Side-chain replacements in a nanobody modelled against a DUF6876 protein

The target was a DUF6876 domain-containing protein from Weeksellaceae, possibly a single domain of it.

Target sequence: MRITDGVKAVADEEKCYWFLDAIVSYQFEEKFKNQEFQVWKIQRIEETKFKLSATNGNKKILVTQDIEYSDFFFSEFTIWKEGGVLLLPSEH

Starting nanobody: QVQLVESGGGLVQAGDSLRLACAASGITFSIRVMGWFRQAPGKEREYIARILWSGNLTYYADSVKGRYTISRDNAKNTAYLQMNSLKPEDTANYYCAALVFTESFGYVSAALYWGQGTQVTVSS

Computed backbone of the complex, before any changes:
């Protein structure tokens, strides 16, 4: 799997590599093997708590997971997975 | 290069507990996720538990949730799988796995490395 320079730059600046690690780790589950396009999000729900989610781009929820702690600065961050590549929506 | 060695498997009775260990060696600073798969004869490999290198996120398959706990010891580069209330259907070969990011030819790629497996057999 490849990661664009844009995704890497945000991960470096915001120290959110755990989000990339989580995305990639889910790809080894069976329900993700046939999902060619995925929209991954982290969304702040409290000061340090987030919700991680993925959809297939057609409003089908693939996974949600509560994140008990992250120091991520912004209220949300979105990464697309298209084929074997993680990219920012702006890089599409 | 990452090498993974599992230990702690064996034969136990239903209701017993076991603790598996997975020791990583080699270029361990590149490991991002450590976890466990299992495979029973004639079945597909199942991703049952994983923990991020940061330690802030764990995942469990529904089949083991509440009975298994994954943890890590950063000083020993070791992940542990505590398995409680074991059932005969938990019988499988258990594989440690490590997710590693690598750079090659100006690209960043991710690869999953495997241990050789350790057998867990739960008798009724």
């Amino acid at each position: 799997m490849r990661i664009t320079d844009g995704v890497k730059a945000v991960a470096d600046e915001e120290k959110c590599y755990w989000f990339l690690d989580a995305i990639v780790s889910y790809q080894f589950e069976e329900k993700f093997k046939n999902q060619e396009f995925q929209v991954w999000k982290i969304q702040r729900i409290e000061e340090t708590k987030f919700k991680l989610s993925a959809t297939n781009g057609n409003k089908k929820i693939l996974v949600t997971q509560d994140i008990e702690y992250s120091d991520f600065f912004f209220s949300e961050f979105t990464i697309w997975k298209e084929g074997g590549v993680l990219l920012l929506p702006s890089e599409h | 290069q990452v090498q993974l060695v599992e230990s702690g498997g064996g034969l136990v009775q239903a209701g017993d507990s076991l603790r598996l260990a997975c020791a990583a060696s080699g270029i361990t600073f590149s490991i991002r996720v450590m976890g466990w798969f299992r495979q029973a004869p004639g079945k597909e490999r199942e991703y049952i538990a994983r923990i991020l290198w940061s330690g802030n996120l764990t995942y469990y398959a529904d089949s083991v949730k509440g009975r298994y706990t994954i943890s890590r010891d950063n000083a020993k580069n070791t992940a542990y799988l505590q398995m409680n209330s074991l059932k005969p259907e938990d019988t499988a070969n258990y594989y440690c796995a490590a997710l590693v990011f690598t750079e090659s030819f100006g690209y960043v790629s991710a690869a999953l490395y495997w241990g050789q497996g350790t057998q867990v057999t739960v008798s009724s």

The site combined a helical face running from Tyr17 to Phe28, followed by Glu29, with the N-terminal strand (Met1 to Ile3), nearby Asp5 and Lys8, and Gln65 on another strand. Numbering is sequential along each chain and follows no antibody scheme. All structures and outcomes here were predicted, and none was measured. Each variant carried replacements in the nanobody and was compared with the template, the best design up to that point.

1. Leu99→Asn, in CDR3, was disfavored by the calculation. Leucine had rested against Val24 and Phe28 of the target, and a polar amide probably suited that greasy patch poorly. The variant could not be placed reliably.

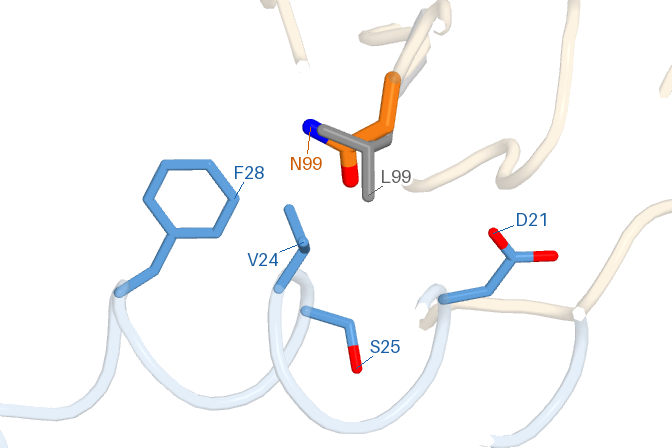
Leu99→Asn near target Asp21, Val24, Ser25 and Phe28, with the old side chain gray, the new one orange and target residues blue. Dashes in these pictures mark polar contacts in a single prediction; the text follows the consensus of the predictions, so the two can differ.

2. The calculation disfavored Tyr107→Ala, also in CDR3. The ring had lain against the target's Arg2, a contact that a methyl group was unlikely to reproduce. With no dependable model of the complex, the cause remained uncertain.

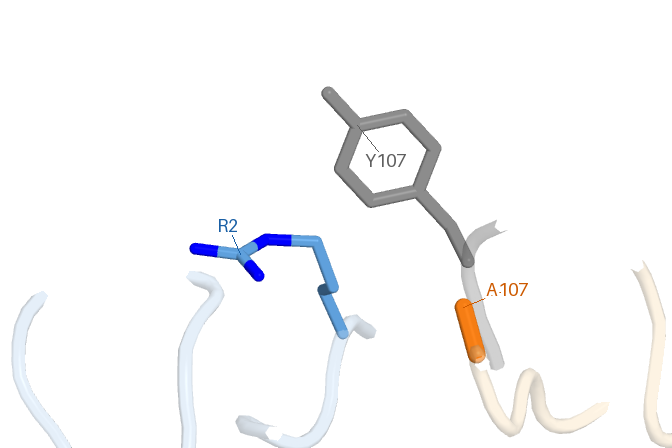
Tyr107→Ala beside target Arg2.

3. Arg50→Lys, in CDR2, was strongly disfavored. Arginine had hydrogen-bonded to target Ser25, packed against Ser25 and Tyr26, and formed a salt bridge with Glu29. Lysine kept the charge but gave no trustworthy binding mode, suggesting that the broad guanidinium group mattered.

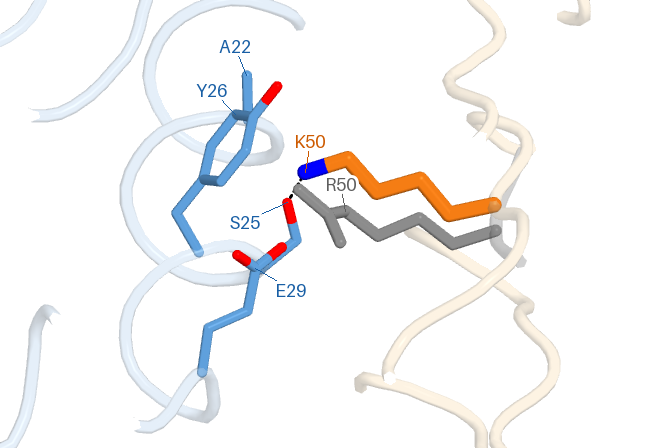
Arg50→Lys with target Ala22, Ser25, Tyr26 and Glu29.

4. The CDR3 pair Phe101→Tyr/Val108→Tyr was strongly favored and became the template. Phe101 had touched target Val24, whereas Tyr101 packed against Ile3, Tyr17 and Asp21 and hydrogen-bonded to Asp21 and the helix backbone at Leu20 and Asp21. Tyr108 kept valine's contacts with target Ile3 and Lys8 and added a backbone hydrogen bond to Ile3. The binder's Glu103 lost its salt bridge to target Lys8. This variant alone could not divide the credit between the replacements.

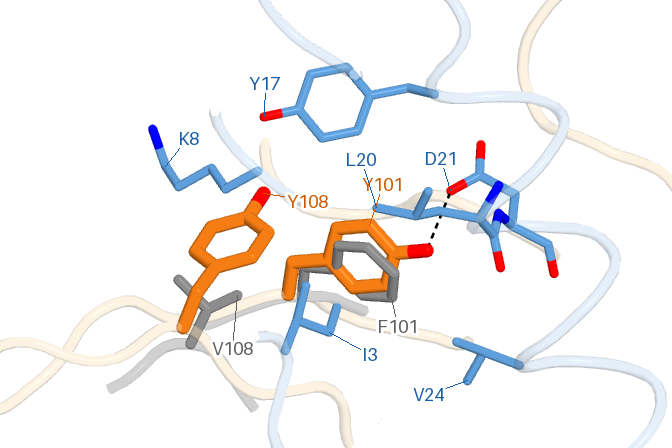
Phe101→Tyr/Val108→Tyr among target Ile3, Lys8, Tyr17, Leu20, Asp21 and Val24.

5. Tyr107→Gly was strongly favored by the calculation and was carried forward. Packing on target Arg2 gave way to backbone hydrogen bonds from binder Gly107 and Gly106 to target Asp5. The Glu103 salt bridge returned, and binder Tyr108 hydrogen-bonded to target Tyr17. Since alanine had been disfavored here, glycine's backbone freedom was a likelier explanation than small size, although the two were tested on different templates.

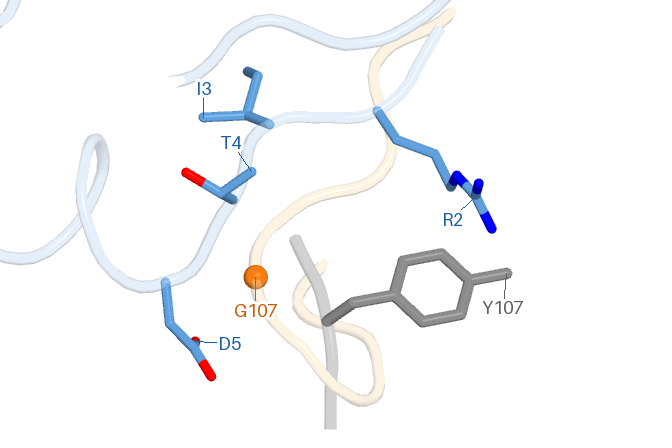
Tyr107→Gly along target Arg2, Ile3, Thr4 and Asp5.

6. With Tyr101→Ile, the calculation strongly disfavored the design. Tyrosine had contacted target Ile3, Leu20, Asp21 and Val24 while hydrogen-bonding to the helix. Isoleucine, shorter and without a hydroxyl, only grazed Asp21. Binder Tyr108 picked up contacts with Leu20 and Asp21, apparently too little to compensate.

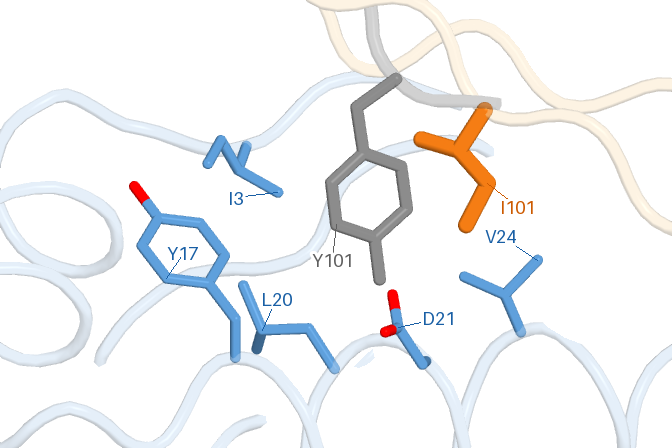
Tyr101→Ile facing target Ile3, Tyr17, Leu20, Asp21 and Val24.

7. Tyr101→Phe was strongly disfavored as well. Although the ring remained, it held no lasting contact with the target, and both the Glu103 salt bridge and the Gly106 hydrogen bond disappeared. Only the hydroxyl had been removed, which implied that its bonding around target Asp21 anchored the loop in this template.

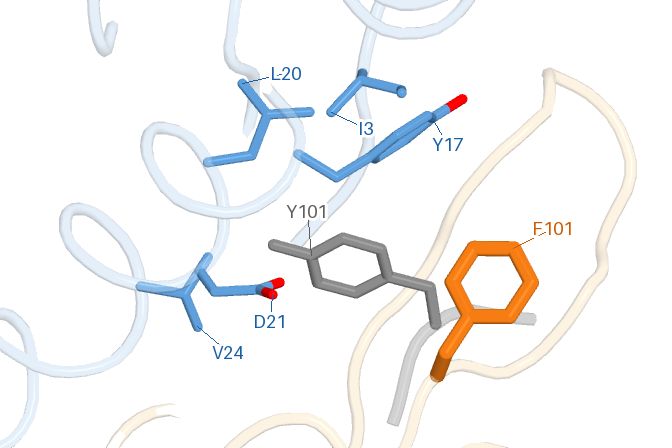
Tyr101→Phe facing target Ile3, Tyr17, Leu20, Asp21 and Val24.

8. The calculation favored Ala110→Tyr, in CDR3, making it the new template. Alanine had offered only a backbone hydrogen bond to target Met1. Tyrosine kept it, packed against Leu20, Asp21 and Val24, and hydrogen-bonded to Asp21 and its backbone, seemingly bridging strand and helix. The binder's framework residues Phe37 and Tyr47 gained contacts with target Phe28 and Glu29, respectively.

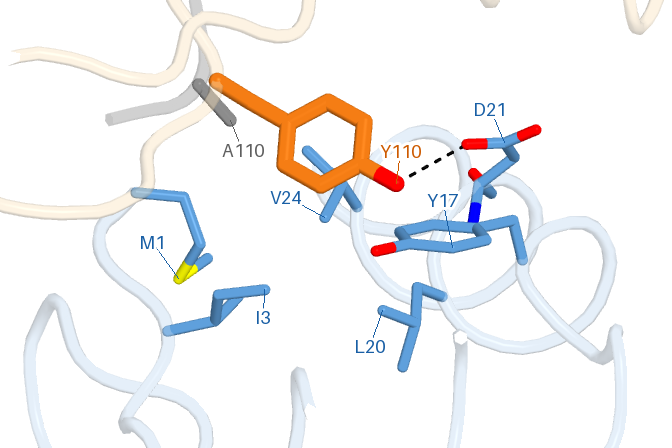
Ala110→Tyr with target Met1, Ile3, Tyr17, Leu20, Asp21 and Val24.

9. Tyr110→Trp was disfavored. The indole kept a hydrogen bond to target Asp21 and reached Ile3 and Tyr17, but tyrosine's bond to the Asp21 backbone was lost, along with the newly gained framework contacts. The larger ring may have shifted how the binder sat on the helix.

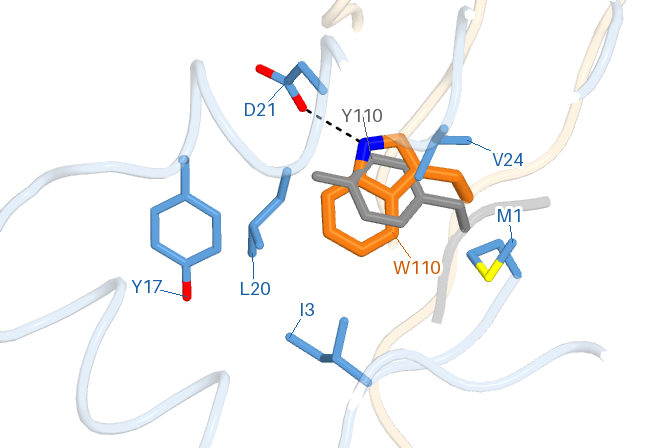
Tyr110→Trp with target Met1, Ile3, Tyr17, Leu20, Asp21 and Val24.

10. The calculation was indifferent to Ser109→Thr, in CDR3, and serine was retained. Both small side chains lay against target Arg2, so the extra methyl group appeared to add little. Binder Glu103 gained packing on target Lys8 but also approached the like-charged Asp12.

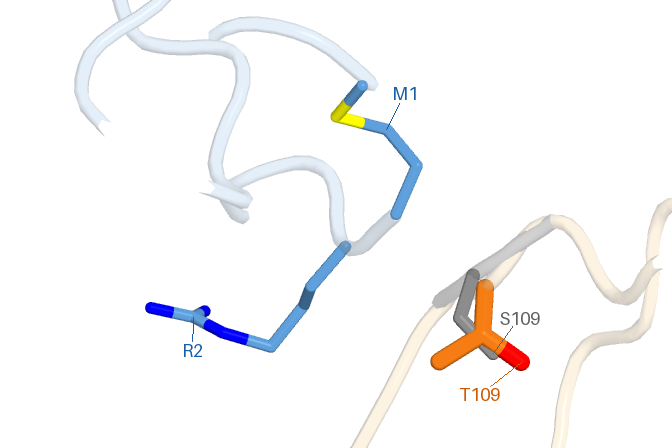
Ser109→Thr beside target Met1 and Arg2.

11. Tyr101→Phe/Tyr110→Gln was strongly disfavored by the calculation. In this template Tyr101 packed against target Ile3 and Tyr17, while phenylalanine found no stable contact. Gln110 touched Met1 and Val24 and hydrogen-bonded to the Met1 backbone, but lacked tyrosine's bonds to Asp21. Either replacement could have contributed.

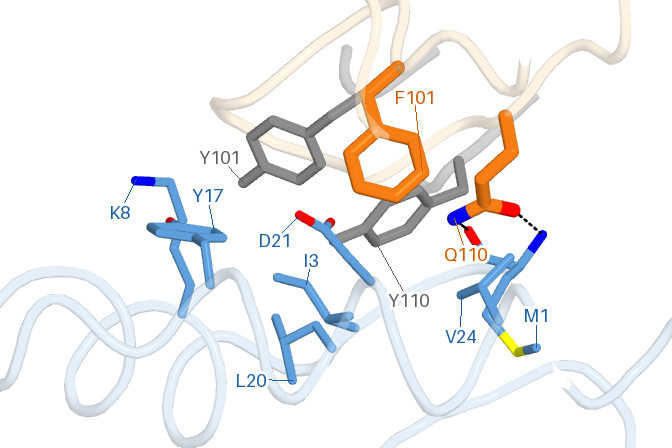
Tyr101→Phe/Tyr110→Gln among target Met1, Ile3, Lys8, Tyr17, Leu20, Asp21 and Val24.

12. Leu112→Arg, late in CDR3, proved strongly disfavored. Arginine still touched target Phe28, as leucine had, but binder Arg50 lost its contacts with Phe28 and the Ser25 backbone, and binder Tyr59 left target Tyr26. A long, charged side chain on this hydrophobic patch may have unsettled its neighbors.

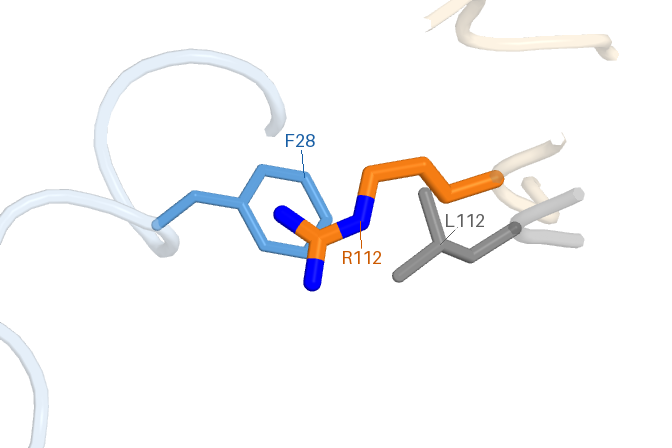
Leu112→Arg against target Phe28.

13. The calculation strongly disfavored Leu52→Asp, in CDR2. Leucine had packed against target Asp21 and Ala22, whereas aspartate made no persistent contact, and binder Arg50 lost a hydrogen bond to target Ser25. Lost nonpolar surface and repulsion from Asp21 were both plausible causes.

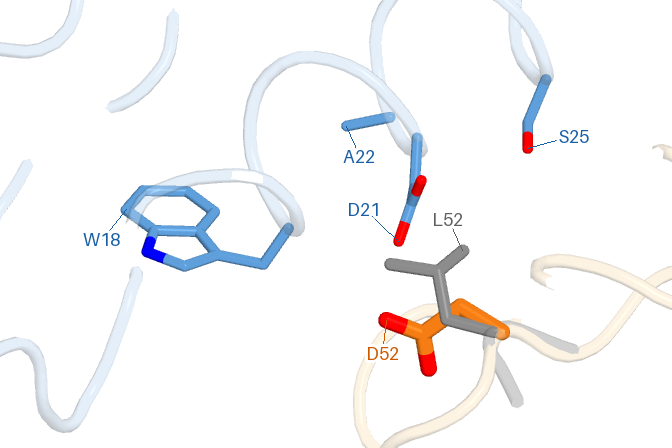
Leu52→Asp near target Trp18, Asp21, Ala22 and Ser25.

14. For Tyr108→Phe/Tyr110→Gln, the result was strongly unfavorable. The binder shifted on the target. Tyr108 had paired with the backbone of target Ile3 and packed on Ile3, Asp5 and Lys8, but Phe108 paired with Met1 and touched Met1 and Val24. Gln110 lay against Val24 and Phe28, without tyrosine's bonds to Asp21. The loop seemed to have slipped along the strand, though neither replacement could be singled out.

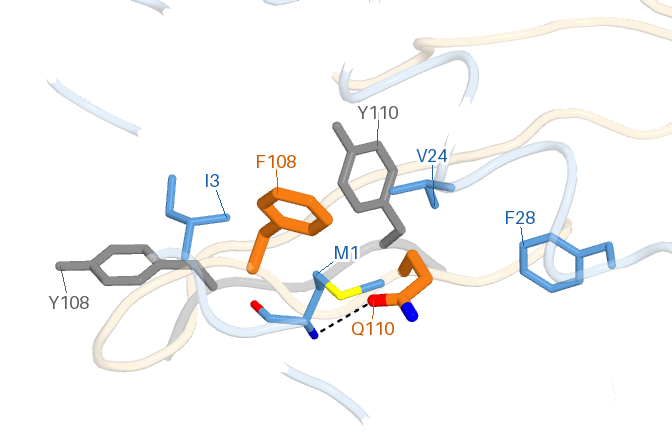
Tyr108→Phe/Tyr110→Gln with target Met1, Ile3, Val24 and Phe28, the old binder laid onto the new pose.

15. Phe29→Ser/Ser109→Tyr was disfavored by the calculation. Binder position 29, in CDR1, made no regular target contact with either side chain, and Tyr109 lay on target Arg2 as serine had. Binder Arg50 and Tyr59 lost some hold on the helix, but contacts at the replaced positions did not explain the result.

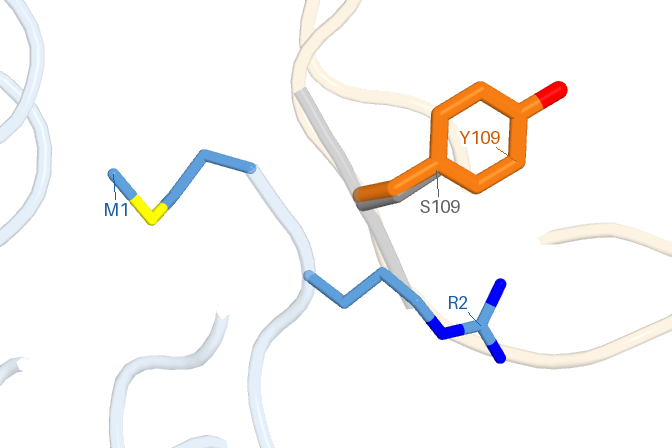
Ser109→Tyr beside target Met1 and Arg2.

16. Arg50→Lys, made on the current template, was strongly disfavored. Lysine kept packing and a hydrogen bond at target Ser25, but lost arginine's bond to the Ser25 backbone, its packing on Tyr26 and Phe28, and the Glu29 salt bridge. As in variant 3, positive charge alone appeared insufficient.

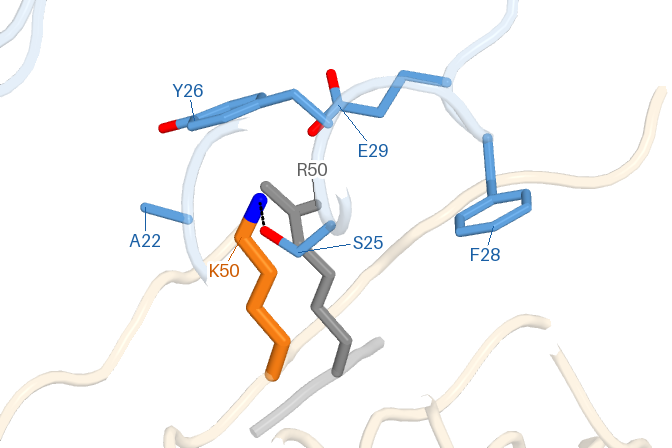
Arg50→Lys with target Ala22, Ser25, Tyr26, Phe28 and Glu29.

The best design overall was variant 8, carrying Phe101→Tyr/Tyr107→Gly/Val108→Tyr/Ala110→Tyr. The calculation strongly favored it over the starting nanobody and modelled its interface with confidence.

Final nanobody: QVQLVESGGGLVQAGDSLRLACAASGITFSIRVMGWFRQAPGKEREYIARILWSGNLTYYADSVKGRYTISRDNAKNTAYLQMNSLKPEDTANYYCAALVYTESFGGYSYALYWGQGTQVTVSS

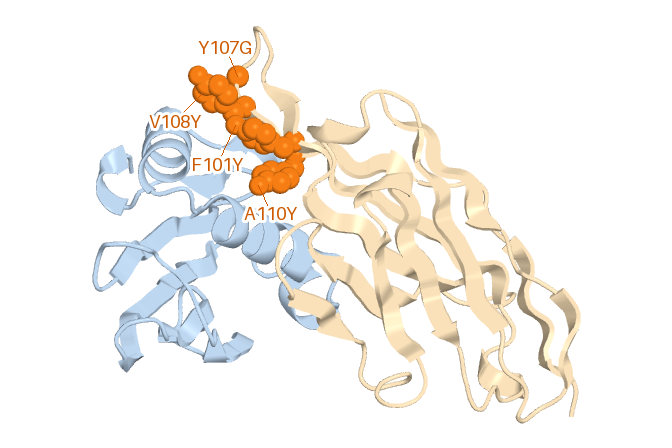
The whole final complex, with the target pale blue, the binder pale orange and side chains that differ from the start as orange spheres.

The predictions favored a binder that gripped the target's helix and N-terminal strand together. Around target Asp21 they preferred rings bearing a hydroxyl: tyrosine at binder position 110 for hydrogen bonding, and at 101, where it finally packed on target Ile3 and Tyr17. Along the strand they favored flexible glycine at 107 and backbone pairing through Tyr108 and Tyr110, with serine or threonine serving equally at 109. On the helix they favored arginine at 50, spanning target Ser25 to Glu29, and nonpolar leucines at 52 (on target Asp21 and Ala22), 99 (on Val24 and Phe28) and 112 (on Phe28). By the same predictions, a design should avoid polar or charged groups in place of those leucines, lysine at 50, phenylalanine or isoleucine at 101, and tryptophan at 110.